# Fitting a minibinder to a Tir chaperone family protein

How does a small protein cover a surface that mixes exposed backbone, greasy side chains and charges of both signs? Burying nonpolar surface pays, but polar groups stripped of water need new partners. That is the problem posed by this site on a Tir chaperone family protein from Desulfovibrio vulgaris.

Target: MTIRENAQQILDGLAETLQCGPLAFDDANKVDFGIDEDMGAIIYLSEDTSSLVVSIIPGRVDPDDTGLLYDILCGNYMWGFSAGGNMGIDRETGLLSIHRLIELPVDVAGDPMAFPELFAAMVGAARYWRARLAPEGTAPAASGAPTDFSGMIRI

Starting binder: QRIYVPEENLNLKAALQKMLKELLEEIEEIKKKYGGDVEDLYDFYEEVEKELEENEDSDDFDDVFILVFKLRAMVYKFKILN

All structures and changes in binding here are computed predictions, unconfirmed by measurement. Each mutant is built on and compared with the incumbent, the best design so far.

## Y to E at position 4

Q: The binder's Y4, in its strand, lies against target G34, D36 and E37. What does E do there?

A: The mutant underperforms badly in silico. E4 only grazes the target, and binder V5 and E7 lose backbone hydrogen bonds to D36. Repulsion from this acidic loop is a likely cause.

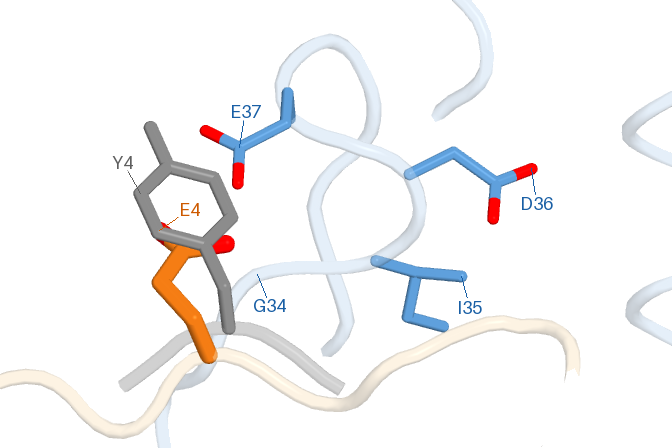
Y (gray) to E (orange) at position 4, with target G34, D36 and E37 (blue). The close-ups each come from a single predicted structure, whose polar contacts are dashed; the discussion ignores those that don't recur across predictions.

## A to K at position 15, F to Y at position 65

Q: Binder A15 touches target E117, A120 and A121, while binder F65 covers target G124. How do K and Y fare?

A: Together they greatly underperform in silico, leaving no reliable pose. Either larger, more polar side chain may crowd the target helix.

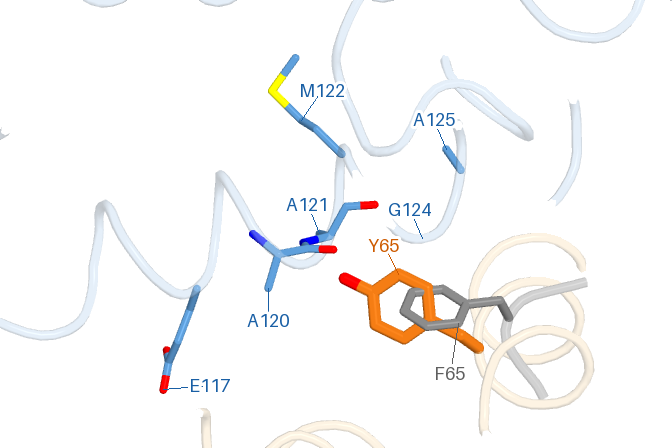
F to Y at position 65, near target A121, G124 and A125.

## K to E at position 70

Q: Binder K70 rests on target F81. Does reversing its charge matter?

A: The mutant ties in silico and is dropped. E70 still touches F81, suggesting that the contact relies on the side chain's carbon stem.

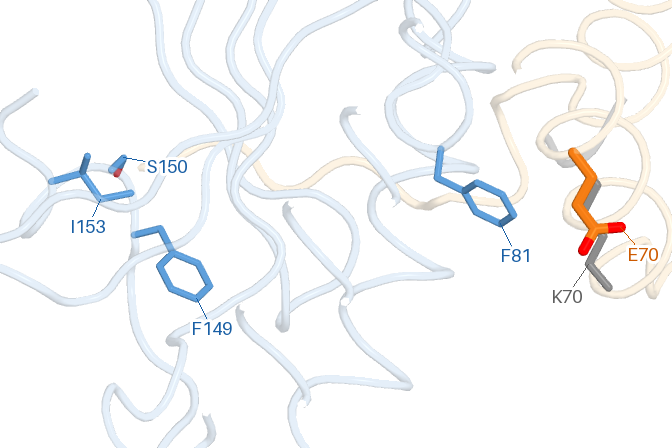
K to E at position 70, beside target F81.

## N to D at position 9, F to L at position 69

Q: Binder N9 hydrogen-bonds to target L18's backbone, and binder F69 nestles among target G80, F81, A83, G124 and A125. What follows from D and L?

A: The pair underperforms severely in silico, and its placement is uncertain. Losing a hydrogen-bond donor or a broad ring could be responsible.

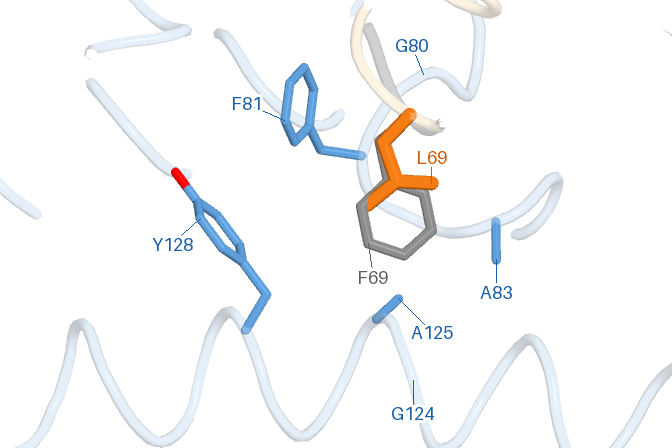
F to L at position 69, among target G80, F81 and G124.

## F to Y at position 65, F to H at position 69

Q: Both binder rings meet target G124. What if they become the more polar Y and H?

A: In silico, the mutant underperforms by a wide margin. No dependable pose emerges, but burying polar ring atoms here may be costly.

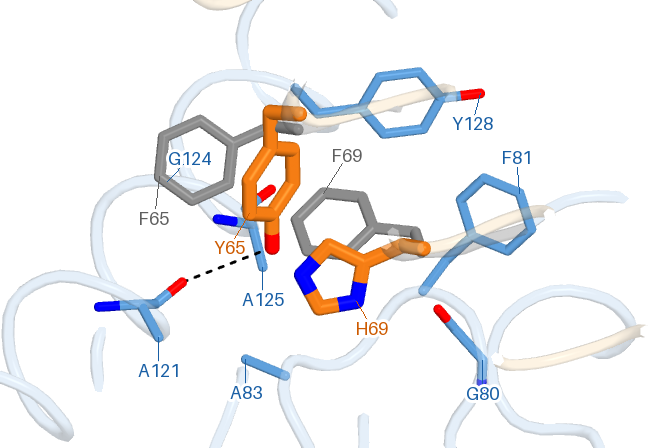
F to Y at position 65 and F to H at position 69, around target F81 and G124.

## R to L at position 72

Q: Binder R72 touches target W79 and G80 and hydrogen-bonds to W79's backbone. How does L compare?

A: It outperforms in silico and becomes the incumbent. L72 gives up the hydrogen bond, keeps both neighbours and adds target A83. A compact, uncharged side chain probably suits this nonpolar loop.

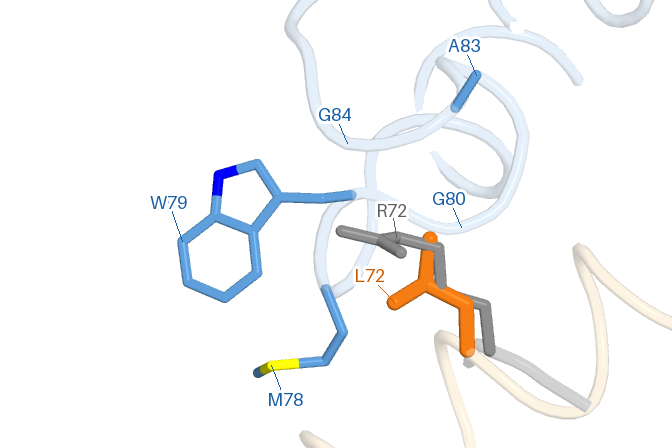
R to L at position 72, with target W79, G80 and A83.

## K to H at position 77

Q: Binder K77 leans on target Y77. What does H change?

A: The mutant draws level in silico, so K stays. H77 adds a hydrogen bond to Y77, perhaps merely replacing one to water.

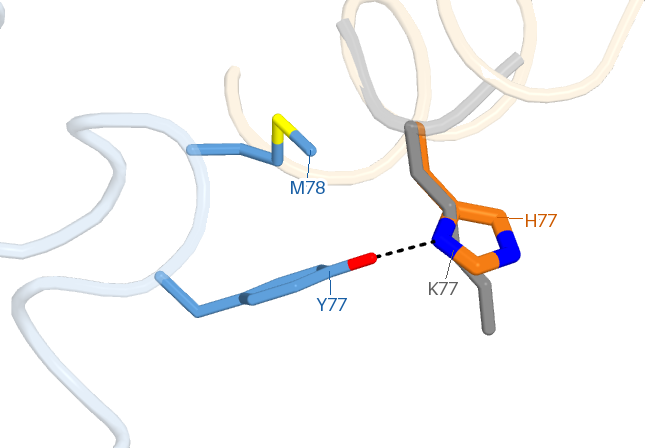
K to H at position 77, beside target Y77 and M78.

## R to L at position 2, K to S at position 70

Q: Binder R2 forms a salt bridge with target D32, and binder K70 touches target F81. What happens with L and S?

A: They underperform heavily in silico, with no trustworthy pose. L cannot pair with D32 and S may fall short of F81, so either could contribute.

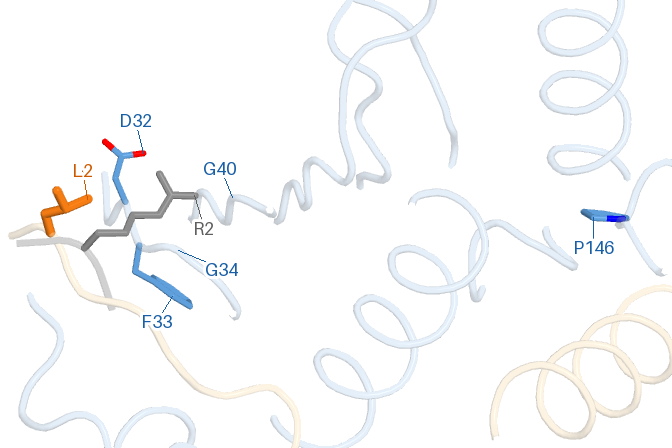
R to L at position 2, near target D32 and F33.

## Y to N at position 76

Q: Binder Y76 lies on target M78 and W79. How does the smaller N fare?

A: This replacement outperforms in silico and is kept. N76 retains both neighbours and hydrogen-bonds to M78's backbone, which plausibly outweighs some packing lost elsewhere.

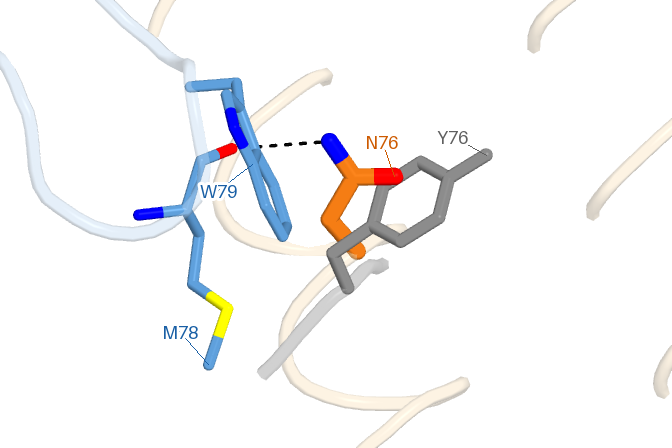
Y to N at position 76, with target M78 and W79.

## P to F at position 6, K to R at position 18

Q: Binder P6 grazes target D36, while binder K18 forms salt bridges with target D111 and E117. What do F and R do?

A: The mutant outperforms in silico, and both carry forward. F6 makes only glancing contact, while R18 keeps the bridges and reaches target A114. Binder V5 gains target I35, though binder D62 loses its bridge to target R127. Added packing may explain the gain, but neither replacement is tested alone.

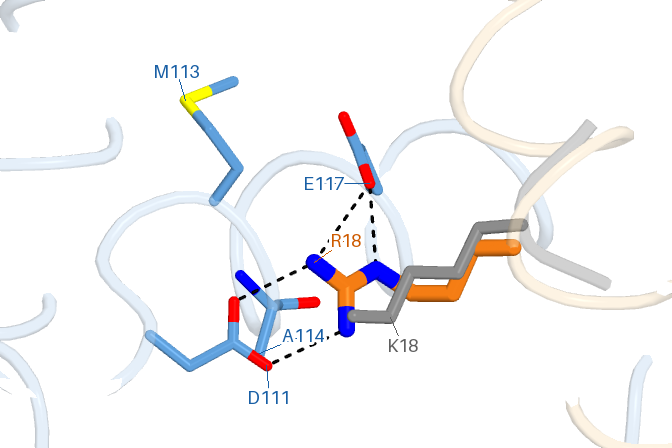
K to R at position 18, with target D111, A114 and E117.

## R to Q at position 18

Q: Binder R18 now pairs with target D111 and E117. What about neutral Q?

A: It underperforms in silico. Q18 hardly reaches E117, its bridges vanish, and binder R2 loses target D32. The acidic patch appears to favor positive charge.

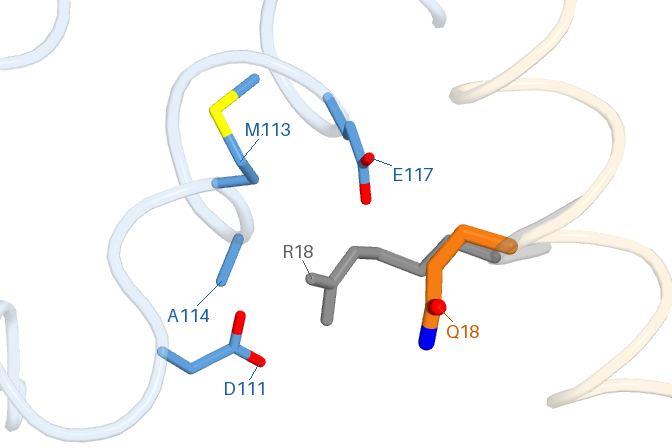
R to Q at position 18, facing target D111 and E117.

## E to V at position 7, K to H at position 77

Q: Binder E7 bridges to target R127 but sits near the like charge of target D36. Binder K77 touches target Y77. What comes of V and H?

A: Together they outperform in silico, giving a new incumbent. V7 keeps the backbone hydrogen bond to D36 and lies against target D36, V123 and R127. H77 hydrogen-bonds to Y77, and binder D62 regains R127. Since H77 alone tied earlier, relief of repulsion at position 7 is a plausible explanation, though V7 is never tested alone.

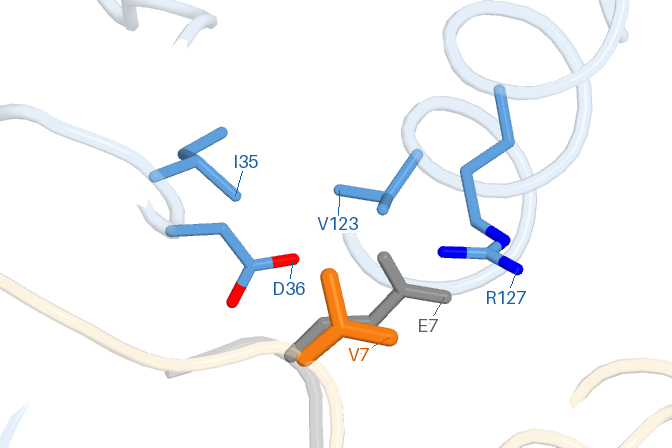
E to V at position 7, among target D36, V123 and R127.

## L to F at position 81

Q: Binder L81 has no lasting target contact. Does F make a difference?

A: In silico it is a tie, and L remains. The new ring reaches target M78, perhaps too peripherally to matter.

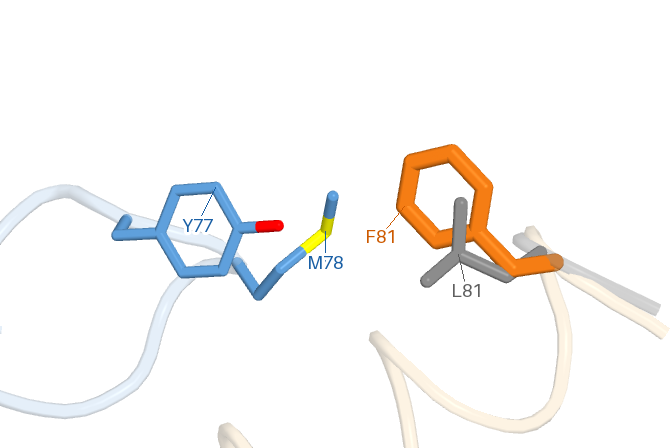
L to F at position 81, near target Y77 and M78.

## I to E at position 66

Q: Binder I66 touches target F81 and Y128. How does an acid fare there?

A: It roughly matches the incumbent in silico and is not kept. E66 retains both contacts and bridges to target R132, possibly just repaying the cost of shedding water.

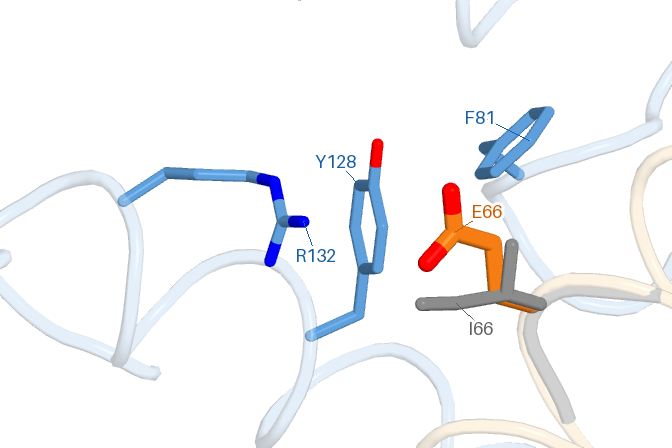
I to E at position 66, with target F81, Y128 and R132.

## I to M at position 66, I to L at position 80

Q: Binder I66 meets those same rings, and binder I80 touches target M78 and W79. What about M and L?

A: Little changes in silico, so the incumbent stays. M66 keeps both rings, while L80 holds only M78. These positions seem tolerant of shape.

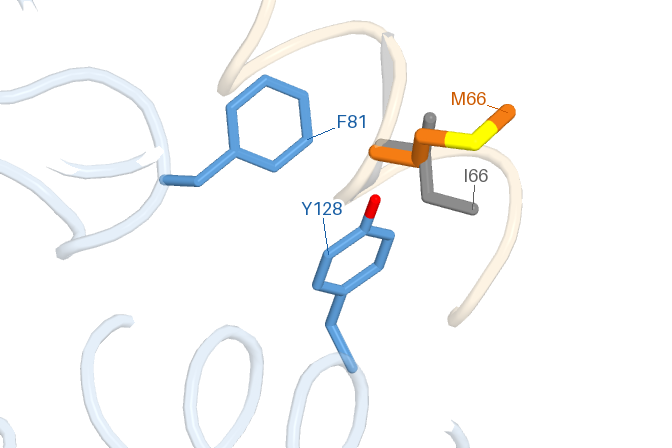
I to M at position 66, beside target F81 and Y128.

## R to K at position 2, R to M at position 18

Q: Binder R2 pairs with target D32, and binder R18 with target D111 and E117. How do K and M compare?

A: The mutant underperforms in silico. K2 makes no stable contact, and M18 touches E117 without a salt bridge. Lost charge pairing at either position probably contributes.

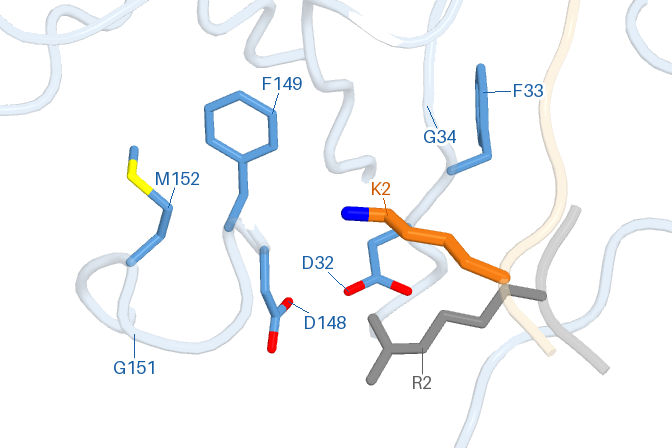
R to K at position 2, near target D32 and F33.

## L to N at position 12, N to D at position 76

Q: Binder L12 covers target A120, and binder N76 hydrogen-bonds to target M78's backbone. What happens with N and D?

A: The pair underperforms sharply in silico and cannot be reliably placed. N12 sacrifices nonpolar surface and D76 lacks a side-chain donor; either might be the cause.

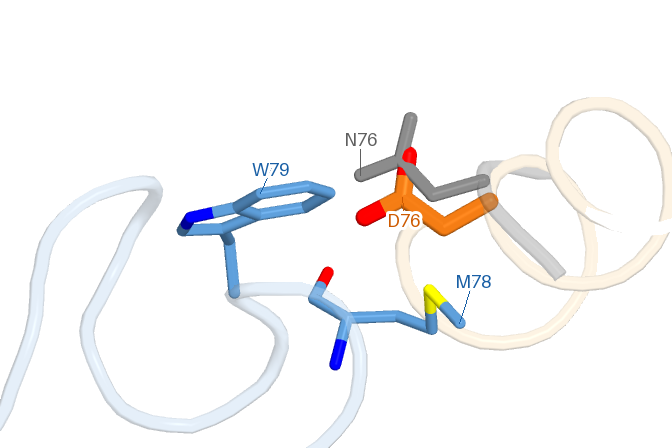
N to D at position 76, overlaid on the incumbent's pose, with target M78 and W79.

## M to W at position 19

Q: Binder M19 touches target A121. What does the larger W do?

A: It underperforms in silico. W19 adds target A83, but binder A14, A15 and L72 lose contact with target E117, A120 and W79, respectively. The ring may wedge the surfaces apart.

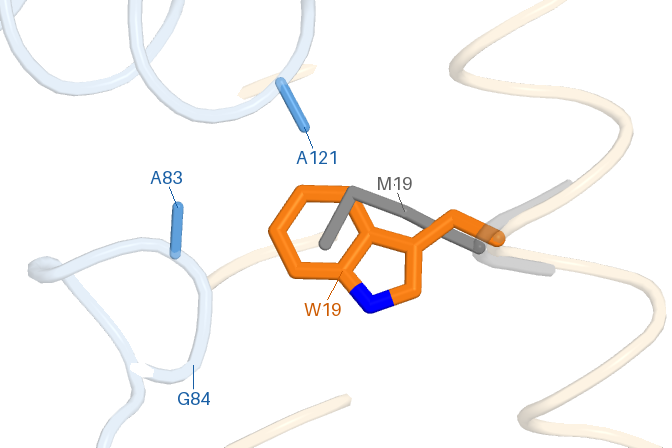
M to W at position 19, with target A83, G84 and A121.

## V to I at position 5

Q: Binder V5 pairs its backbone with target G34 and D36 and touches target L18, C20, F33 and I35. Does an extra carbon matter?

A: The mutant runs even in silico, and V stays. I5 also reaches target F119, while binder Y4 loses target E37, so the effects may cancel.

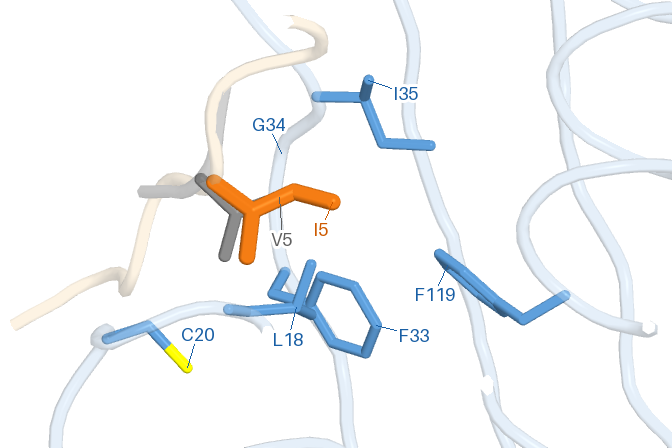
V to I at position 5, among target L18, F33, I35 and F119.

## The resulting design

The best design far outperforms the start in silico. It carries P to F at position 6, E to V at position 7, K to R at position 18, R to L at position 72, Y to N at position 76 and K to H at position 77.

Final binder: QRIYVFVENLNLKAALQRMLKELLEEIEEIKKKYGGDVEDLYDFYEEVEKELEENEDSDDFDDVFILVFKLLAMVNHFKILN

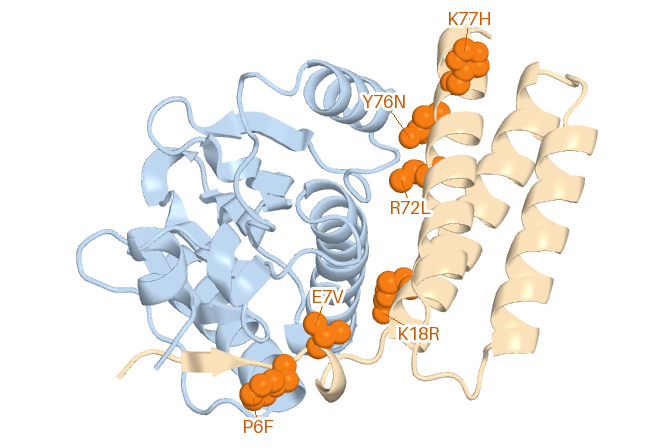
The final complex, with the target pale blue, the binder pale orange and changed side chains as orange spheres.

What does this target want? The predictions favor a binder strand paired with target G34 and D36, with nonpolar side chains at binder positions 3, 5 and 7. Binder L10, L12, A15, M19, F65 and F69 cover the target helix, although most are never varied alone. Against the target loop around W79, the predictions favor nonpolar L72 and a small hydrogen-bond donor, N76. Binder R2 and R18 supply positive partners for the target's acids.

Binder positions 66, 70, 80 and 81 appear to allow some variation. The predictions argue against acids near target D36 and E37, a neutral residue at binder position 18 and great bulk at 19. Less certainly, they also discourage polar rings at 65 and 69.